Designing a minibinder against a ribosomal protein acetyltransferase

How does a small helical protein bind a surface where oily and charged side chains lie side by side? Burying the oily ones is favorable, but burying a charge strips away its water, a cost that a polar partner must repay. This is the problem posed by our target, the ribosomal protein S18-alanine N-acetyltransferase from Rhizobiaceae.

Target sequence: MIDQYLTLKPQFEIVPLVQDDSHAIAELHKLRFSRPWSEDEFGNLLVQSNCYGFVARQTNAFFSKPLSGFVLAREAGGEAEILTIAVQEKLGRAGLGWRLMQAAVREAAGRGADSMFLEVDTSNAAGLGLYRKLGFQQVAERKAYYTAPDGTQSTALVMRRDLR

Starting binder, 71 residues: MTAIEELYALVDRGVEITPEVLERYKDRDPEVVGFVKGILEDNPDAEEDVVRFYIRRVLDDVQRAQARAAQ

The predicted pose of the binder on its target:
């Protein structure tokens, strides 16, 4: 009777992020961040040739499903950086963060980057664990009382991975 | 070009951002100059690539905040 109880297991693909994804990634970003970026802000980044990214989409779902995850990155002058990454909260154990990050790192290397950087909030234990497993190492700390102009006062770690 | 756009271009080309470079922008955008100076003062031993990354993040944050304020 196992066959009659098989539920549709979610399956995902990782594909290049394109301009038409701007609305969907902005909606997911809003669900995951207290200061989300707007659709227009994503659109402005995606017209830049040095910006790139990937989306995770469920391959066995139809219509009206929220995007499962995305990563947005930038490469210039041999230095790449993760601009932002988000995965649906309920999908945190599906390994999408790992798959998205591996795609972003591979693309950075393909573009000739020597290194990749990111920032991660010290409260984000899952992200820290993921980035350390991906070979990122802490190289600096952004202190909370040096508030960014957007009012952010959290402590973030600056992490770097050598891509050579 | 705005001061932020010029600083972005310098950073993306790998130019070292020194206090002398920042002085060019003091009258045009003293707030941004102050933020970048703070990064340099707080990280005197950091490698240049780490400082460039941090400066890029601050410039991104300022640009985003300015765009939102214009709405």
């Amino acid at each position: 009777m196992i066959d009659q109880y098989l539920t549709l297991k979610p399956q995902f693909e990782i594909v290049p992020l394109v301009q038409d994804d701007s609305h969907a990634i902005a909606e997911l970003h809003k669900l995951r961040f207290s200061r989300p970026w707007s659709e227009d802000e994503f659109g402005n980044l995606l017209v830049q040739s040095n910006c790139y990214g990937f989306v995770a989409r469920q391959t066995n779902a139809f219509f009206s499903k929220p995007l499962s995850g995305f990563v947005l990155a930038r490469e210039a002058g041999g230095e790449a950086e993760i601009l932002t990454i988000a995965v649906q909260e309920k999908l945190g154990r599906a390994g999408l963060g790992w798959r998205l990050m591996q795609a972003a790192v591979r693309e950075a290397a393909g573009r000739g980057a020597d290194s990749m950087f990111l920032e991660v909030d010290t409260s984000n234990a899952a992200g820290l664990g993921l980035y350390r497993k991906l070979g990122f190492q802490q190289v600096a700390e952004r202190k909370a009382y040096y508030t960014a102009p957007d009012g952010t006062q959290s402590t973030a770690l600056v992490m770097r991975r050598d891509l050579r | 070009m705005t001061a932020i756009e010029e600083l972005y271009a310098l950073v993306d080309r790998g130019v070292e951002i020194t206090p002398e470079v920042l002085e060019r922008y003091k009258d045009r955008d003293p707030e941004v100059v102050g933020f970048v100076k703070g990064i340099l003062e707080d990280n005197p031993d950091a490698e240049e690539d780490v400082v460039r990354f941090y400066i890029r993040r601050v410039l991104d944050d300022v640009q985003r905040a300015q765009a939102r304020a214009a709405q």

All structures and effects on binding here are computed predictions, not measurements.

The binder lays helix 4 across the target's strands. Binder F53 sits among target E81, F117, L118, E119 and V158, while binder R52, R56 and R57 reach the target's acidic pair, E79 and E81. Each variant is compared with the best design so far, called the parent, from which it is made.

Under F to I at position 35, predicted binding is essentially unaffected. Neither side chain at this helix 3 position holds a steady contact with the target in this comparison, so there is little to lose or gain. The parent keeps F35.

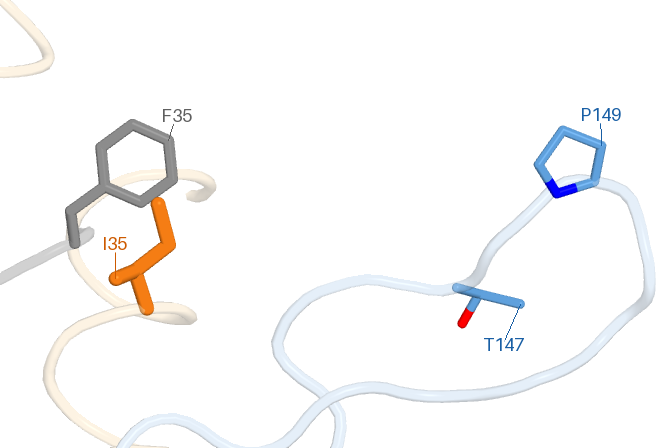
F to I at position 35, with the old side chain gray, the new one orange, and target T147 and P149 blue. The close-ups each come from a single predicted structure, whose polar contacts are dashed; some don't hold up in repeat predictions, and the text doesn't count them.

The variant with Y to I at position 54 is predicted to engage the target more strongly than the parent. On helix 4, the tyrosine lies against target R142, whereas isoleucine meets target V158, and binder R57 gains a salt bridge to target E119. A compact aliphatic group may fit better beside the valine and let the helix settle. This variant becomes the parent.

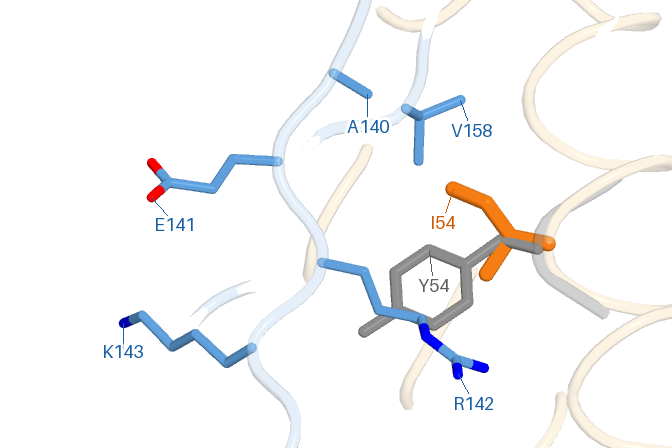
Y to I at position 54, with target R142, V158 and nearby residues.

For R to M at position 52 with R to Y at position 56, the computed change in binding is a large decrease. In the parent these helix 4 arginines pair with target E79 and E81, respectively. The variant cannot be placed reliably on the target, so its contacts are unknown. Removing both charges from an acidic patch is a plausible cause, and the parent stays.

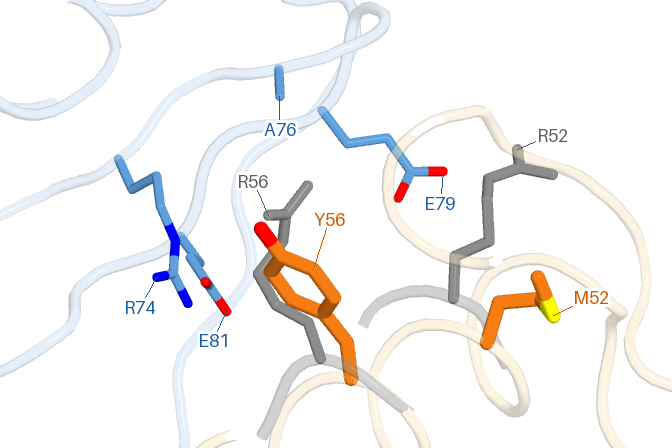
R to M at position 52 and R to Y at position 56, with target R74, A76, E79 and E81.

Another variant carries R to M at position 56 and D to K at position 60; its predicted affinity roughly matches the parent's. Helix 4 loses the salt bridges from R56 to target E81 and from D60 to target R74. Methionine only grazes R74, and lysine finds no steady partner. However, each old residue also sat near a like charge, and binder D12 now pairs with target R74, so losses and gains may cancel. Neither substitution is kept.

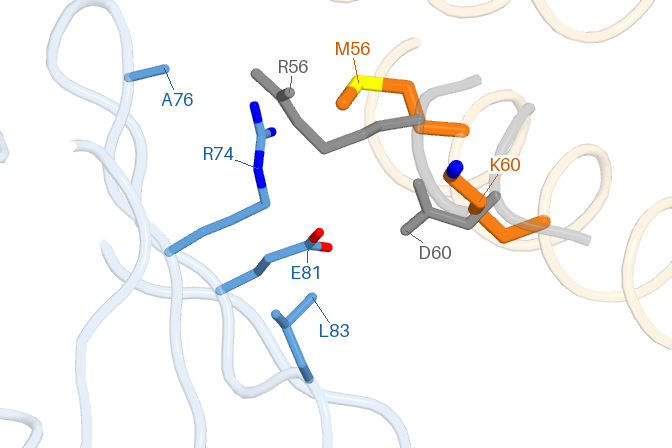
R to M at position 56 and D to K at position 60, with target R74, A76, E81 and L83.

Under R to W at position 56 and R to Y at position 68, predicted binding is far worse. Tryptophan covers target R74, A76 and E81 but cannot form a salt bridge. Near the end of helix 4, tyrosine gives up the arginine's salt bridge to target E41 and hydrogen bond to the backbone of target P36. Binder R57 also loses its hydrogen bond to the backbone of target I82. New contacts elsewhere apparently fail to repay these polar losses, and the pair is dropped.

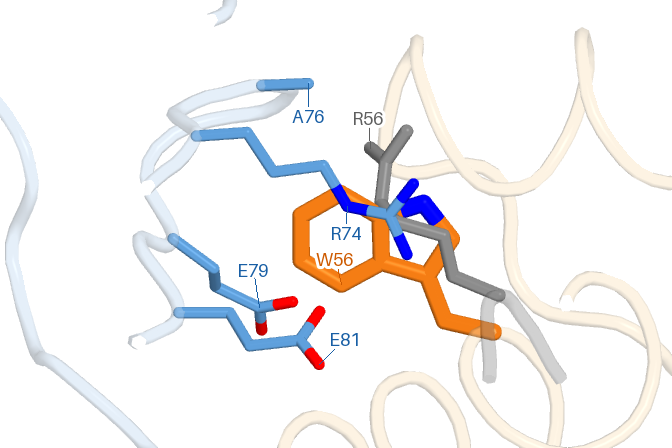
R to W at position 56, with target R74, A76, E79 and E81.

The variant with D to E at position 61 is expected to bind about as strongly as the parent. The longer acid on helix 4 keeps the salt bridge to target R142 and reaches target Y145, hydrogen bonding to its backbone. It also approaches target E119, whose repulsion may offset the gain. D61 stays.

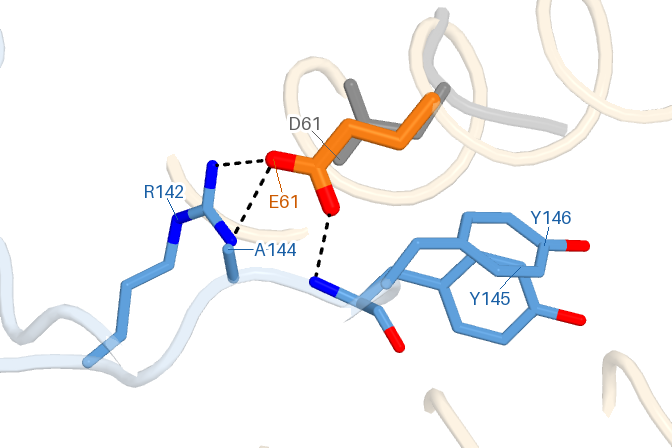
D to E at position 61, with target R142, A144, Y145 and Y146.

For Y to R at position 8 with I to V at position 39, the computed change in binding is an increase. The contacts do not readily explain it. On helix 1, Y8 has no steady partner and R8 lies near the like charge of target R74, while position 39 on helix 3 stays out of contact. Binder R56 is no longer close to R74 and now rests against target E81 without a salt bridge to it. Neither substitution can take the credit alone, and both pass into the new parent.

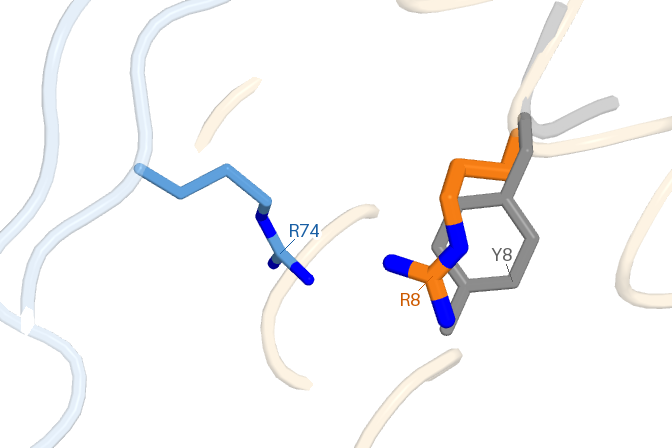
Y to R at position 8, with target R74.

Now take R to K at position 52; predicted affinity falls relative to the parent. Lysine preserves the charge but loses the salt bridge to target E79. Arginine's longer reach and broad guanidinium group probably matter here, so even a conservative substitution can carry a cost. R52 stays.

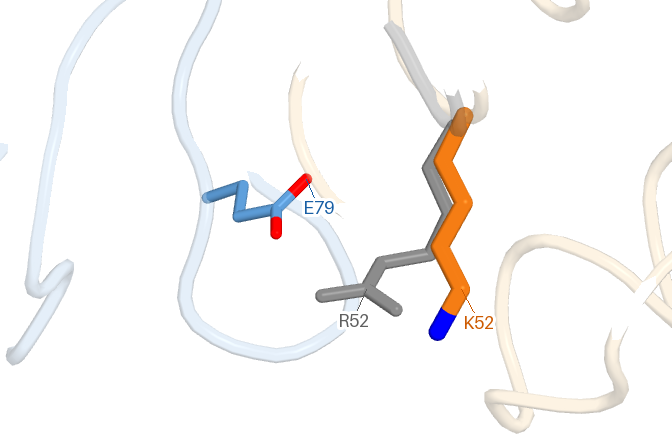
R to K at position 52, with target E79.

Under R to N at position 57 and R to H at position 68, modelled binding is far worse. The short, neutral asparagine still touches target E119 but loses the salt bridge to target E81, and histidine loses the hydrogen bond to the backbone of target P36. Either loss from helix 4 could contribute, and both arginines remain in the parent.

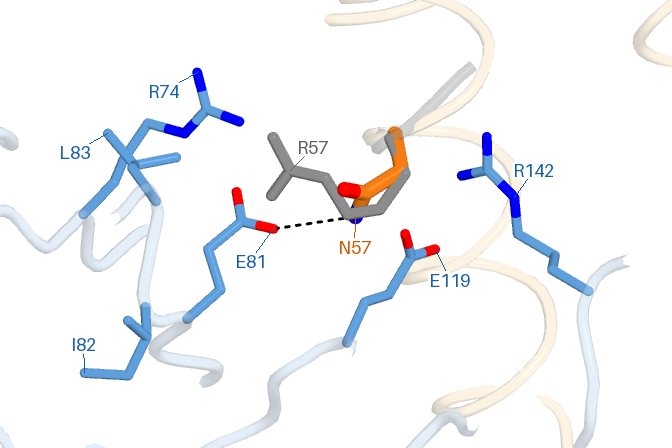
R to N at position 57, with target R74, E81, E119 and nearby residues.

The variant with F to K at position 53 and R to N at position 56 is predicted to engage the target far less strongly than the parent. Lysine keeps contact with target F117 and pairs with target E79, but abandons the rest of the ring's broad footprint. Asparagine hydrogen bonds to target E81, while the salt bridge from position 56 to E79 disappears. The new polar contacts seem a poor exchange for a buried ring, and neither substitution is kept.

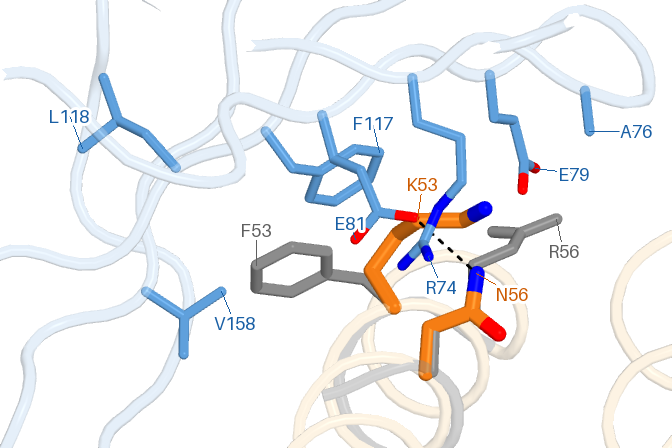
F to K at position 53 and R to N at position 56, with target residues including E79, E81, F117 and V158.

For V to W at position 50 with R to Y at position 64, the computed change is a large loss of binding. On helix 4, tryptophan extends the valine's contact with target V139 to F117 and A140. Tyrosine stays against target W37 and E41 and adds a hydrogen bond to the backbone of target P36. The added contacts do not explain the loss, though excess bulk or the missing positive charge near E41 might. The parent is unchanged.

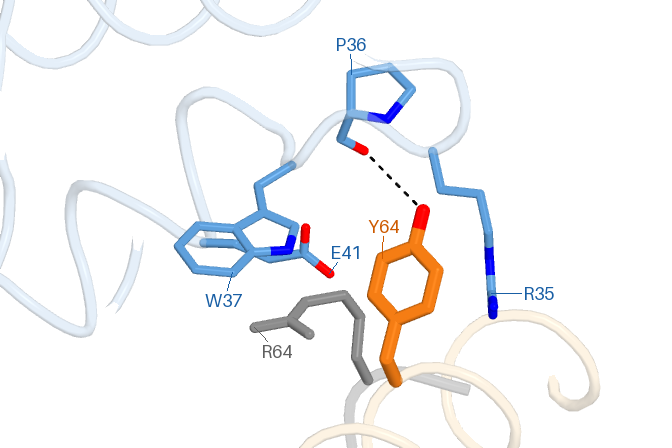
R to Y at position 64, with target R35, P36, W37 and E41.

The next variant has E to N at position 31; its predicted affinity is close to the parent's. Neither residue at this helix 3 position contacts the target steadily, which probably explains the indifference to charge. E31 stays.

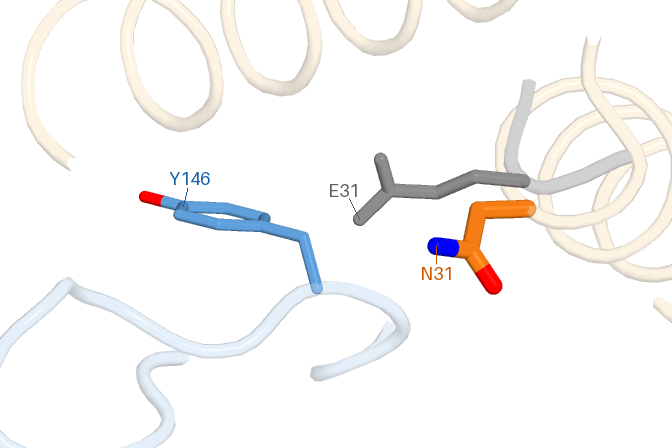
E to N at position 31, with target Y146.

Under R to G at position 56, predicted binding is worse. Glycine gives up the salt bridge to target E79 and the contact with target E81, and may also loosen helix 4. Since methionine is tolerated here alongside K60 in an earlier parent, charge alone is unlikely to be the whole explanation. R56 stays.

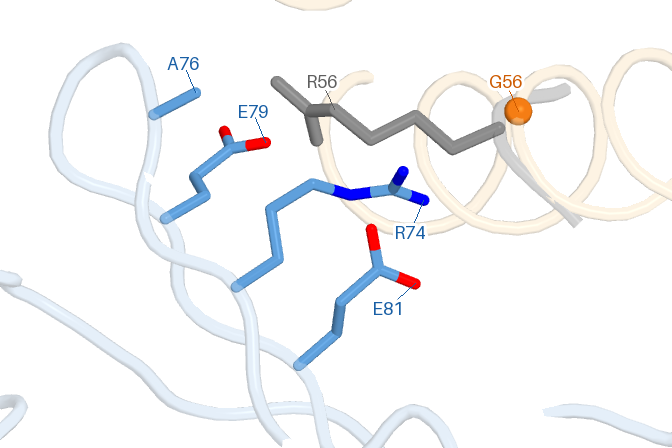
R to G at position 56, with target R74, A76, E79 and E81.

The variant with V to A at position 58 is predicted to hold the target about as well as the parent. Both side chains only brush target R142 and Y145, suggesting that this helix 4 position lies at the margin of the interface. The substitution is not carried forward.

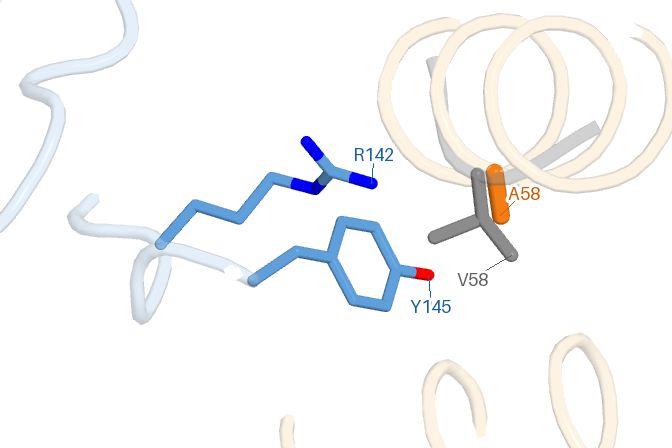
V to A at position 58, with target R142 and Y145.

For V to Q at position 50 with A to M at position 65, the computed change in binding is a decrease. Glutamine keeps contact with target V139 and adds F117, bringing a polar group to a nonpolar patch. Farther along helix 4, methionine loses the alanine's contact with target Y146, and binder loop residue E47 loses its salt bridge to target R160. Small side chains may suit both positions, but their effects are not separated. The parent stays.

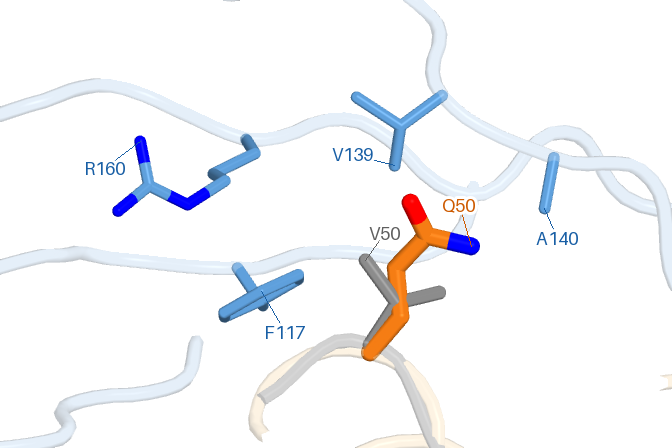
V to Q at position 50, with target F117, V139, A140 and R160.

Consider L to F at position 40 with I to L at position 54; predicted affinity is about level with the parent's. Position 40 on helix 3 has no steady target contact either way. Leucine still meets target R142 but loses V158, so that valine contact alone is unlikely to explain the earlier advantage of isoleucine over tyrosine. Neither substitution is kept.

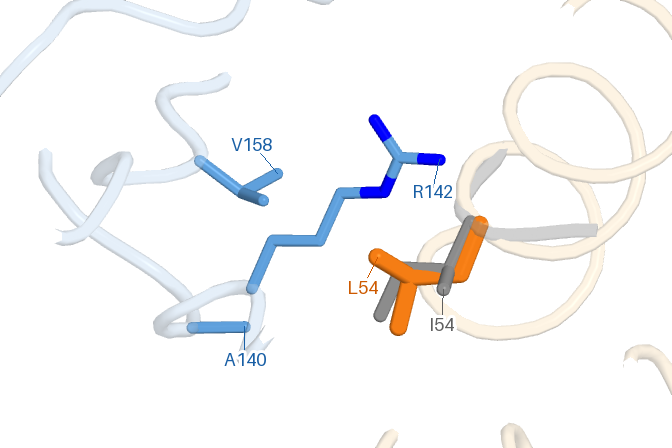
I to L at position 54, with target A140, R142 and V158.

Under D to T at position 12 and F to L at position 53, predicted binding is far worse. On helix 1, threonine only skims target A76, against which the aspartate rests. Leucine retains target E81, F117 and V158 but no longer reaches L118 or E119. It may underfill the space occupied by the ring, although position 12 could share the blame. Both are discarded.

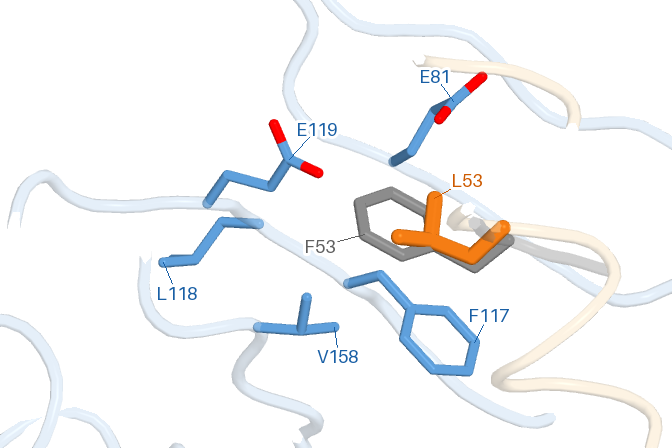
F to L at position 53, with target E81, F117, L118, E119 and V158.

The variant with A to R at position 9 and D to S at position 49 is expected to engage the target about as strongly as the parent. Position 9 on helix 1 makes no steady contact before or after. On helix 4, serine stays against target F117 and replaces the salt bridge to target R160 with a hydrogen bond. Relief from the like charge of target E79 may balance that exchange, and the parent stays.

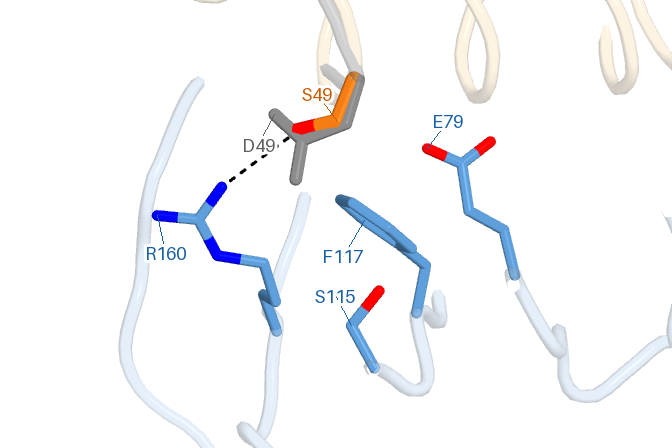
D to S at position 49, with target E79, S115, F117 and R160.

The best design overall combines Y to R at position 8, I to V at position 39 and Y to I at position 54. It is predicted to bind far better than the starting binder, and its interface is modelled with confidence.

Final binder: MTAIEELRALVDRGVEITPEVLERYKDRDPEVVGFVKGVLEDNPDAEEDVVRFIIRRVLDDVQRAQARAAQ

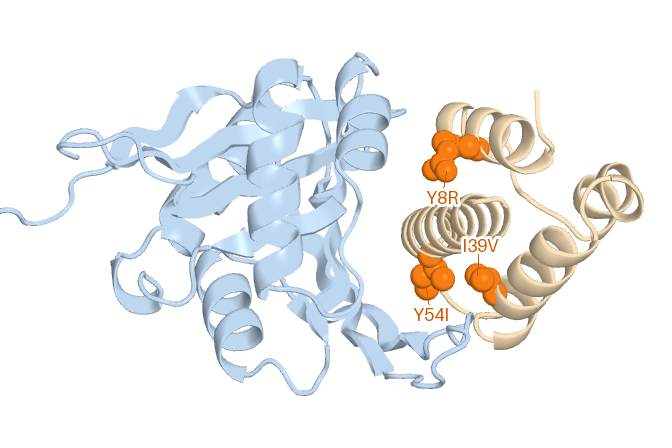
The final complex, with the target pale blue, the binder pale orange and the side chains that differ from the start as orange spheres.

The predictions favor an interface carried by helix 4, with a closely fitted nonpolar center. That means phenylalanine at binder position 53 against target F117 and its neighbors, a medium aliphatic residue such as isoleucine or leucine at 54, and probably small residues at 50 and 65. Around this center they favor arginines: binder R52 and R56 toward target E79, R57 toward target E81, and R64 and R68 toward target P36, W37 and E41. The evidence is most direct at positions 52, 54 and 56, since the others come from paired substitutions. Binder R8 and V39 are favored together, for reasons that remain unclear.

Binder positions 49, 60 and 61 offer acids to target R160, R74 and R142, respectively, but tolerate the changes tried. The models suggest avoiding lysine at 52, glycine at 56 and loss of the ring at 53. They also warn against replacing the helix 4 arginines with aromatic residues, since every variant that does so is predicted to bind far worse, even when it gains new contacts.